User: The target is an SMI1/KNR4 family protein from Bacillales, and the sequence shown may be only one domain of it. The binder is an antibody Fv, with a heavy chain (HC) and a light chain (LC). Residues are numbered sequentially along each chain.
Target: MRGKKFPRELKQFYNEIGYGFVCKSIESRFNRIMGPGSVLDFINGEDIYLDDIRLDHYTDENELVFYEVSELSCLVMNLDEEDTDGCCPIYYEGDLIANSLEDFLRKMNRNPNYYLKK
Starting design: VH: EVQLVESGGGLVQPGGSLRLSCAASGYDFDYYAMNWVRQAPGKGLEWVGMITPLEGITRYNQKFKDRFTISVDKSKNTLYLQMNSLRAEDTAVYYCARFASSRGYNGLGYWGQGTLVTVSS VL: DIQMTQSPSSLSASVGDRVTITCRASKTIKRYLAWYQQKPGKAPKLLIYSASNLQSGVPSRFSGSGSGTDFTLTISSLQPEDFATYYCQQFSIYSSTFGQGTKVEIK

A model of the two together, with the target as the first chain:
Amino acid sequence: MRGKKFPRELKQFYNEIGYGFVCKSIESRFNRIMGPGSVLDFINGEDIYLDDIRLDHYTDENELVFYEVSELSCLVMNLDEEDTDGCCPIYYEGDLIANSLEDFLRKMNRNPNYYLKK
Amino acid sequence: EVQLVESGGGLVQPGGSLRLSCAASGYDFDYYAMNWVRQAPGKGLEWVGMITPLEGITRYNQKFKDRFTISVDKSKNTLYLQMNSLRAEDTAVYYCARFASSRGYNGLGYWGQGTLVTVSS
Amino acid sequence: DIQMTQSPSSLSASVGDRVTITCRASKTIKRYLAWYQQKPGKAPKLLIYSASNLQSGVPSRFSGSGSGTDFTLTISSLQPEDFATYYCQQFSIYSSTFGQGTKVEIK
Repeated sequence: MRGKKFPRELKQFYNEIGYGFVCKSIESRFNRIMGPGSVLDFINGEDIYLDDIRLDHYTDENELVFYEVSELSCLVMNLDEEDTDGCCPIYYEGDLIANSLEDFLRKMNRNPNYYLKK
Repeated sequence: EVQLVESGGGLVQPGGSLRLSCAASGYDFDYYAMNWVRQAPGKGLEWVGMITPLEGITRYNQKFKDRFTISVDKSKNTLYLQMNSLRAEDTAVYYCARFASSRGYNGLGYWGQGTLVTVSS
Repeated sequence: DIQMTQSPSSLSASVGDRVTITCRASKTIKRYLAWYQQKPGKAPKLLIYSASNLQSGVPSRFSGSGSGTDFTLTISSLQPEDFATYYCQQFSIYSSTFGQGTKVEIK
């Protein structure tokens, strides 16, 4: 991973919650947390992301794509802003939407559309 | 089964306005980008624009950006095209279309039958 | 904006012929290209996505190739139902463009 590594909170999420749990929630191909293999495949432009047009948009080495929203967008963690607890802030198209993965999950549980503009 | 049905076409005078509808069924509307494509009689296909229904993100052919607006009503699984300041060259069949797969960003796999808009003075 | 130039504009061919249609993009579009078939009075039908991937239900005599700026649709042995107009389309994160079309006619 060229200059990108999983923040500690995200690693902990994968180890404790597991990728398969999130993927089982729906038939939907979007609006979900990517497993660690998918995160790496997106970084490398491989497998199902080989011809993904979002690769031309999400080019910042300081941002980790971890959540797919739509054909045009993803959520990112800002790796430069990882705090001492291993938490990275989460951005949607430049807007700060959560201070950590836990914060994001709490907000999503209350309203799965909270970061989307009406 | 995925179905897309356009409506709202008809005869309109130059300078007029018209709103087209595309009723979608057979899939989860919120999770697939929707497109408008038009075809003037005897001419080729022309991409008008697209929208991601979940986010409301739109993209337009720059030719139409100032006159055409794409929107959705997610509660009705319906895509709209609002066309203003219509001109004779806007006469065309208008299709709505959806990507074949959520990972196949390079192909419109589902199309409606089209609705004819005629702009005539 | 990316322009897509399709060649030829029309061609005449016989059943059994190998037919080749090309599209050229004004800038690299990697493999973000689709091919469509359209018959008069009908909506287009997707044949090929991502430059070379055959859409489900499309006969294997259709194939696509290319990357970057130059792309080709090939029909290995033309059938009566293949007389139609063919279009390429590119997608980018910002916009999309169709080629002007290639009409394939009976010789």
How does this design sit on the target?

Reply: No measured affinities support anything said here; the structures and the outcomes alike are computed predictions. In the model, HC M50, T52, I57 and R59 and LC I93 gather around target L72, a greasy spot. HC E55 hydrogen-bonds to target S70, S73 and Y92. HC A33, F99 and Y105 lie against target E71, and HC Y31 rests on target N31. The light chain faces an acidic stretch: LC K30 forms a salt bridge with target D56, LC R31 forms one with target D51, and LC Y32 covers target D51, D52 and I53.

User: Trial 1 combines HC T52V, HC E55A and LC S92G. What happens?

Reply: Predicted affinity falls sharply, so the starting design remains the best design so far. T52 touches target S70 and L72, E55 holds its three hydrogen bonds, and S92 only grazes target I53. The variant's pose is too uncertain to read new contacts from. Alanine cannot make the side-chain hydrogen bonds of E55, which may contribute, but the trial does not separate the three substitutions.

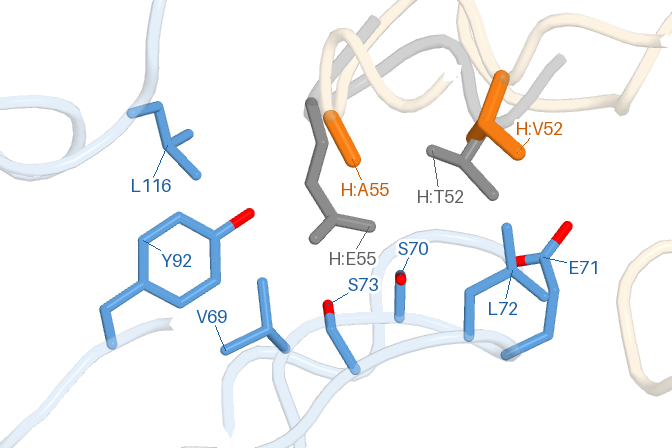
HC E55A and HC T52V, with the old side chains in gray, the new ones in orange and target residues V69, S70, E71, L72, S73, Y92 and L116 in blue. Only one of the repeated predictions is pictured each time, with dashes for its possible hydrogen bonds; only those that persist from model to model count as bonds in the text.

User: Trial 2 goes back to the starting design and tries HC T52S, HC L54V and HC F99Y. How does it compare?

Reply: Predicted affinity is about the same, and the substitutions are not kept. S52 now only brushes target S70 and L72, V54 loses target N31 and touches L116 lightly, and Y99 contacts E71 less. HC Y105 also loses its hydrogen bond to target D52. Against that, HC Y32 gains one to the backbone of target E27, and LC Y94 gains one to target H57. These gains may roughly offset the losses.

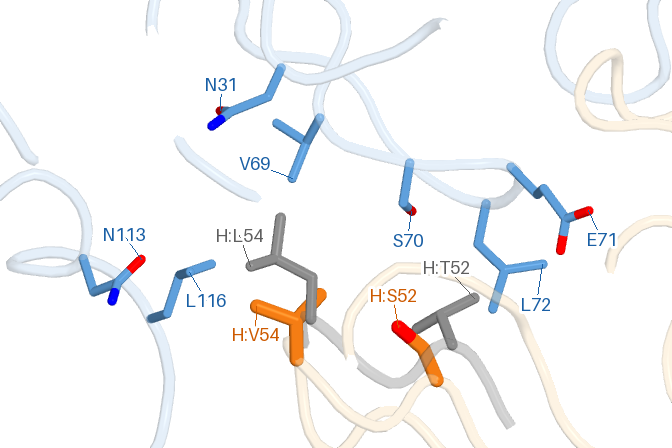
HC L54V and HC T52S, with target residues N31, V69, S70, E71, L72, N113 and L116.

User: Trial 3 puts HC R59Y, HC Y105I and LC R31N into the starting design. Does the complex hold?

Reply: This variant is predicted to bind much worse, and the starting design stays in front. Before the change, R59 lies on target L72, Y105 hydrogen-bonds to D52 and touches I53 and E71, and LC R31 pairs with D51. No reliable pose shows what replaces them. Asparagine carries no positive charge to pair with D51, and isoleucine cannot hydrogen-bond through its side chain; either could matter, as could R59Y.

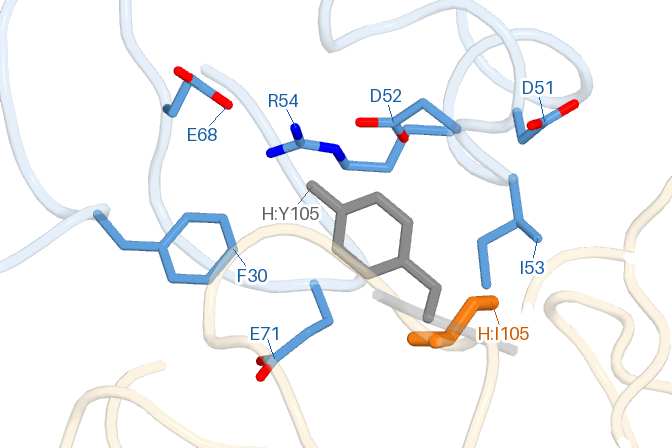
HC Y105I laid onto the earlier design's pose, with target residues F30, D51, D52, I53, R54, E68 and E71.

User: Trial 4 is a single substitution, LC S50Y. What does the larger side chain do?

Reply: It is predicted to destabilize the complex, so S50 stays. On paper the contacts look richer: Y50 keeps touching target D51 and adds a hydrogen bond to it, while LC Y94 gains one to target H57. HC T52 does lose its contact with target S70, but overall the contacts do not explain the drop.

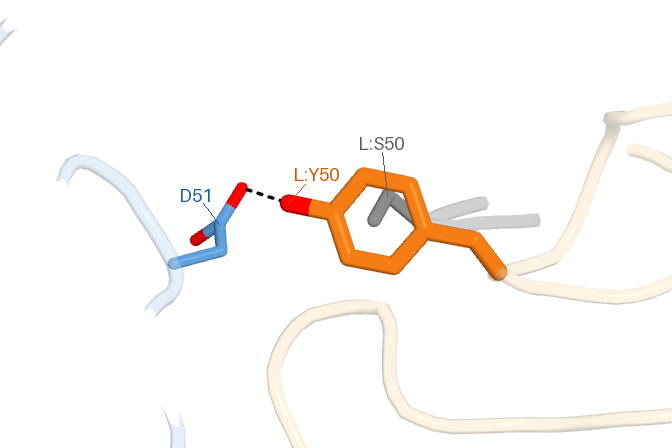
LC S50Y beside target residue D51.

User: Trial 5 brings together HC Y31I, HC R59L and LC Y94M. What is the effect?

Reply: Much lower predicted affinity; none of the three is carried forward. In the starting design Y31 sits on target N31, R59 on L72, and LC Y94 lightly against H57. The new arrangement cannot be modelled with confidence. Two aromatic, hydroxyl-bearing side chains disappear here, which may hurt beside polar N31 and H57, though no single substitution can be blamed.

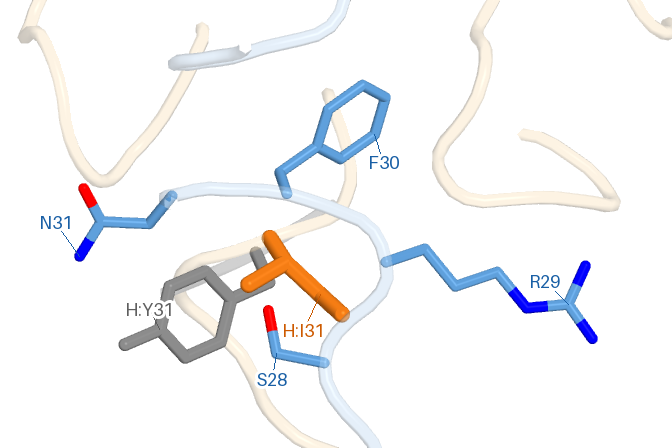
HC Y31I laid onto the earlier design's pose, with target residues S28, R29, F30 and N31.

User: Trial 6 changes one light-chain residue, LC Y32K. How does lysine do?

Reply: Predicted affinity barely moves, and tyrosine stays. K32 still covers target D51 and I53 but gives up D52, including the hydrogen bond to its backbone. In return it forms a salt bridge with target D56. LC R31 and S50 no longer pack against D51, though HC Y31 gains a hydrogen bond to N31. The new charge pairing may pay for what is lost.

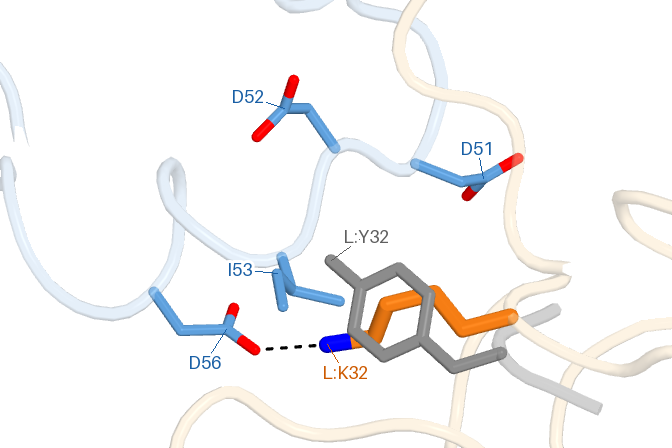
LC Y32K, with target residues D51, D52, I53 and D56.

User: Trial 7 tests the opposite charge at the same place, LC Y32E. And this one?

Reply: Predicted affinity rises, and LC Y32E is carried forward in the new best design so far. That is surprising, because E32 keeps only target I53 and sits near D56, a like charge. HC Y31 again gains a hydrogen bond to target N31, but the lysine variant had that too without improving. The contacts do not explain the gain.

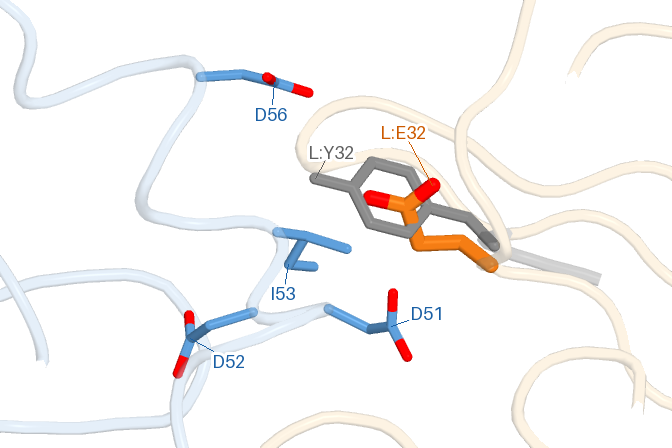
LC Y32E, with target residues D51, D52, I53 and D56.

User: Trial 8 adds HC Y31F, HC E55K and HC Y105N to that design. What follows?

Reply: The combination is predicted to bind far worse and is dropped. Beforehand, Y31 touches target C23 and hydrogen-bonds to N31, E55 bonds to S70, S73 and Y92, and Y105 only skims D51 and I53. The variant has no trustworthy pose. Phenylalanine lacks the hydroxyl of Y31, and lysine reverses the charge of E55; either might matter, but the three are not separated.

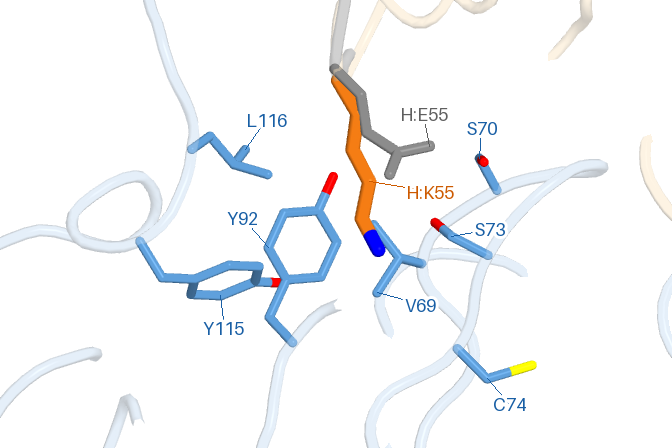
HC E55K laid onto the earlier design's pose, with target residues V69, S70, S73, C74, Y92, Y115 and L116.

User: Trial 9 takes HC Y31G, HC T52I and LC S50K together. Where does it land?

Reply: Well below the best design so far in predicted affinity, so nothing changes. G31 loses target N31 and only grazes S28 and E71. I52 keeps L72 but drops S70, and K50 stays a light neighbor of D51. Elsewhere HC A33 leaves E71, and HC M50 and I57 leave L72. Losing the bulk of Y31 may loosen this side, but the substitutions came as a group.

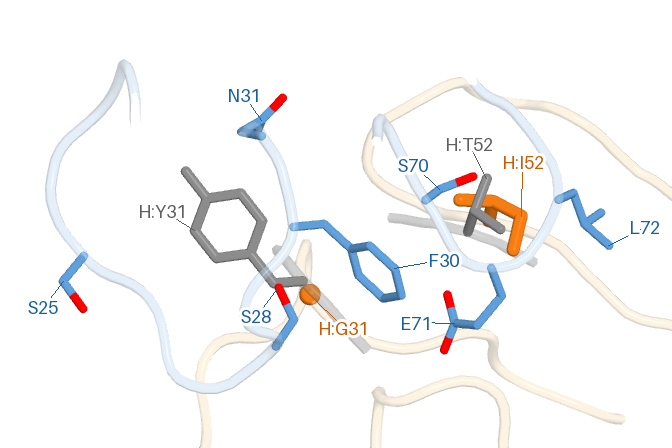
HC Y31G and HC T52I, with target residues S25, S28, F30, N31, S70, E71 and L72.

User: Trial 10 is HC R103Y alone. What does it do?

Reply: It is predicted to destabilize the complex, and R103 remains. The arginine packs against target I48, whereas Y103 merely grazes target R29. HC Y31 also loses its hydrogen bond to N31. The lost contacts are a plausible reason: in this setting the tyrosine does not reach I48.

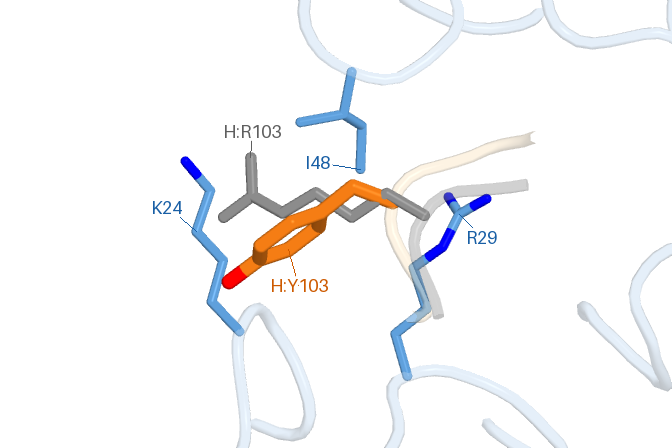
HC R103Y, with target residues K24, R29 and I48.

User: Trial 11 is LC R31Y. Can tyrosine stand in for arginine?

Reply: Not according to the predictions: affinity falls sharply, and R31 is kept. This arginine packs on target D51 and forms a salt bridge with it. The variant's pose is unclear, but tyrosine has no positive charge to offer D51, which probably matters. Here the substitution stands alone, so the drop belongs to it.

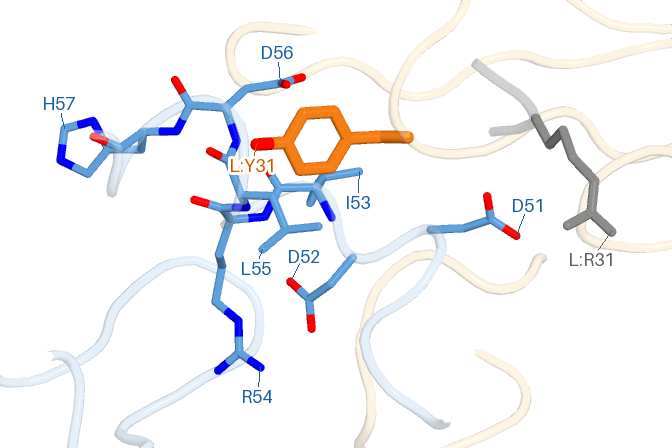
LC R31Y laid onto the earlier design's pose, with target residues D51, D52, I53, R54, L55, D56 and H57.

User: Trial 12 is HC S102G, a very small change. Is the effect small too?

Reply: No, predicted affinity is far lower, and S102 stays. The residue itself only brushes the target, at E27 and R29 before and at R29, F30 and E71 after. Around it, though, HC Y31 moves from target N31 to F30, HC A33 loses E71, and HC R103 ends up near target R54. Those two like charges may be part of the cost.

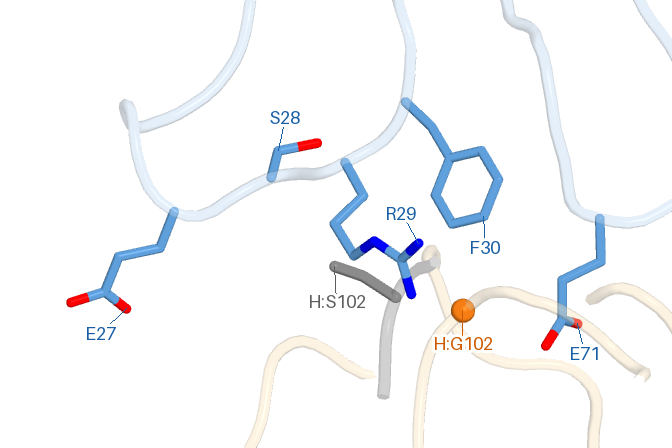
HC S102G, with target residues E27, S28, R29, F30 and E71.

User: Trial 13 is LC F91L. What does it change?

Reply: Predicted affinity drops by a large margin, so F91 is retained. F91 barely meets target I53, and the variant gives no dependable pose. With so little direct contact to lose, the interface does not explain the size of the drop.

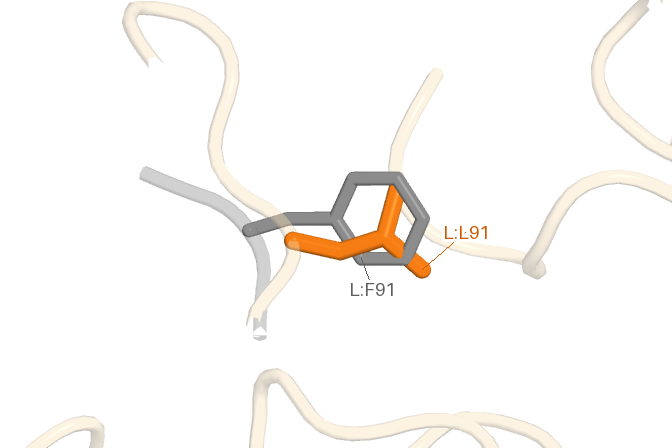
LC F91L laid onto the earlier design's pose; no target residue is close enough to be drawn.

User: Trial 14 joins HC Y32H, HC S102A and HC R103Y. How does it fare?

Reply: It is predicted to bind far worse, and the best design so far is unchanged. Y32 lightly touches target E27, S28 and E71, S102 touches E27 and R29, and R103 packs on I48. The new contacts cannot be read with confidence. R103Y was already unfavorable alone in this design, so it may contribute, but the shares of Y32H and S102A are unknown.

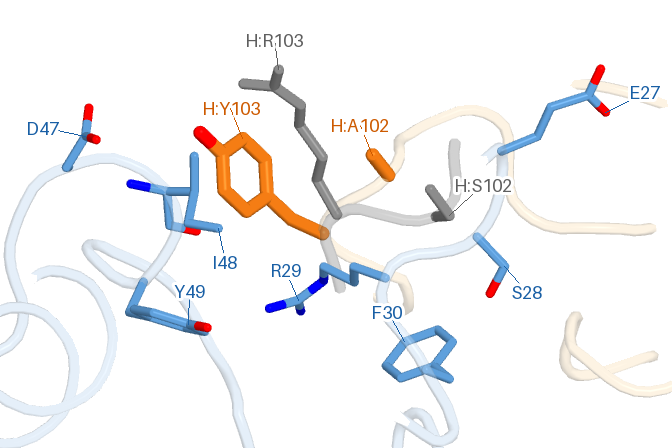
HC R103Y and HC S102A laid onto the earlier design's pose, with target residues E27, S28, R29, F30, D47, I48 and Y49.

User: Trial 15 makes HC T52V, HC R103Y and LC E32Y together. What now?

Reply: The trio is predicted to stabilize the complex, and all three are carried forward. V52 keeps target L72 but gives up S70. Y103 now packs on target I26 and I48, unlike when it was tried alone. LC Y32, the original residue restored, covers D51, I53 and D56 and hydrogen-bonds to D56 and to the backbone of D52. Replacing E32 also removes a like charge near D56, which may help, but the gain belongs to the combination.

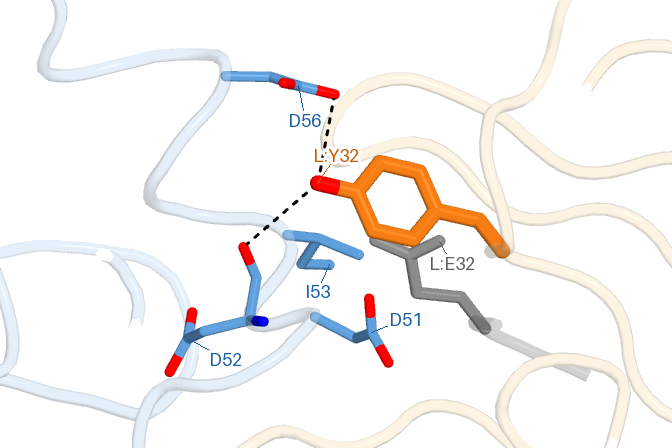
LC E32Y, with target residues D51, D52, I53 and D56.

User: Trial 16 retries HC S102G in this new design. Same result as before?

Reply: No, this time predicted affinity hardly changes, and S102 is kept. The backbone of S102 hydrogen-bonds to target R29; G102 has no lasting contact, and LC I93 loses target I53. The arginine that ended up near target R54 in trial 12 is now Y103, which may be why glycine costs less here.

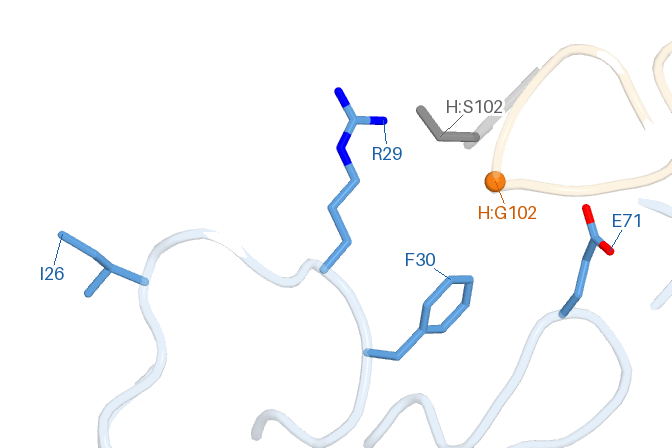
HC S102G, with target residues I26, R29, F30 and E71.

User: Trial 17 is LC F91I. How does it compare?

Reply: Predicted affinity is higher, and LC F91I is carried forward. F91 has no steady target contact in this design, while I91 lightly touches target I53. The backbone of HC G104 gains a hydrogen bond with the backbone of target I48, and HC S102 loses its own to R29. A small greasy contact with I53 may help, but it is slender evidence for the gain.

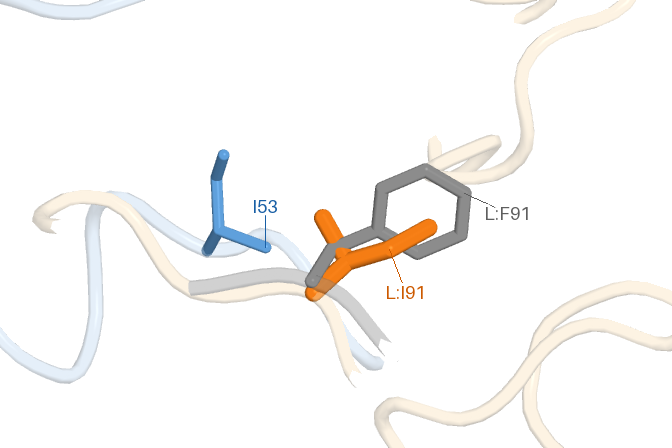
LC F91I beside target residue I53.

User: Which design stands as the overall best?

Reply: The one from trial 17. It differs from the start by HC T52V, HC R103Y and LC F91I, and is predicted to bind far better than the start, with moderate confidence in its modelled interface.
Final design: VH: EVQLVESGGGLVQPGGSLRLSCAASGYDFDYYAMNWVRQAPGKGLEWVGMIVPLEGITRYNQKFKDRFTISVDKSKNTLYLQMNSLRAEDTAVYYCARFASSYGYNGLGYWGQGTLVTVSS VL: DIQMTQSPSSLSASVGDRVTITCRASKTIKRYLAWYQQKPGKAPKLLIYSASNLQSGVPSRFSGSGSGTDFTLTISSLQPEDFATYYCQQISIYSSTFGQGTKVEIK

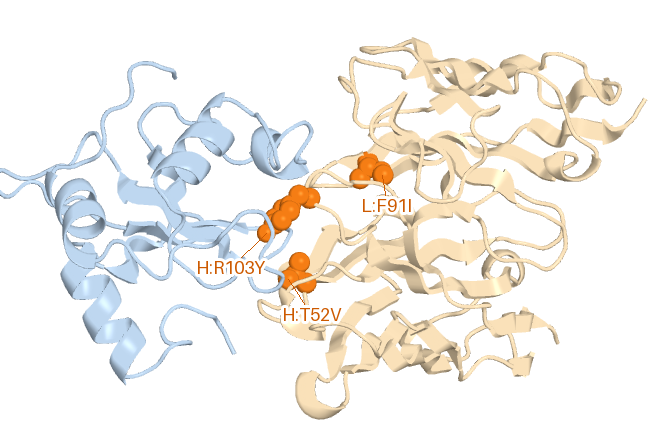
The whole final complex, with the target in pale blue, the binder in pale orange and the side chains that differ from the start as orange spheres.

User: So what does this target want from a binder?

Reply: The predictions favor positive charge facing the acidic stretch. LC R31 pairs with target D51, and losing it is costly on its own; LC K30, never varied, pairs with D56. LC 32 is more forgiving: tyrosine, lysine and glutamate are all tolerated there.

Around target L72 they favor greasy side chains, such as HC M50, HC V52 and LC I93. HC E55 looks worth keeping for its hydrogen bonds to S70, S73 and Y92, and HC Y31 for its place by F30 and N31. Every replacement of either comes with a large predicted loss, but always alongside other substitutions, so that advice is tentative.

Some positions depend on their surroundings. HC R103Y is unfavorable alone yet part of a favorable trio, and HC S102G goes from very costly to nearly neutral. At LC 91, isoleucine is favored in the later design, while leucine fares badly in an earlier one.

What to avoid is removing the charge at LC R31, enlarging LC S50 to tyrosine, or assuming that an added hydrogen bond means tighter predicted binding.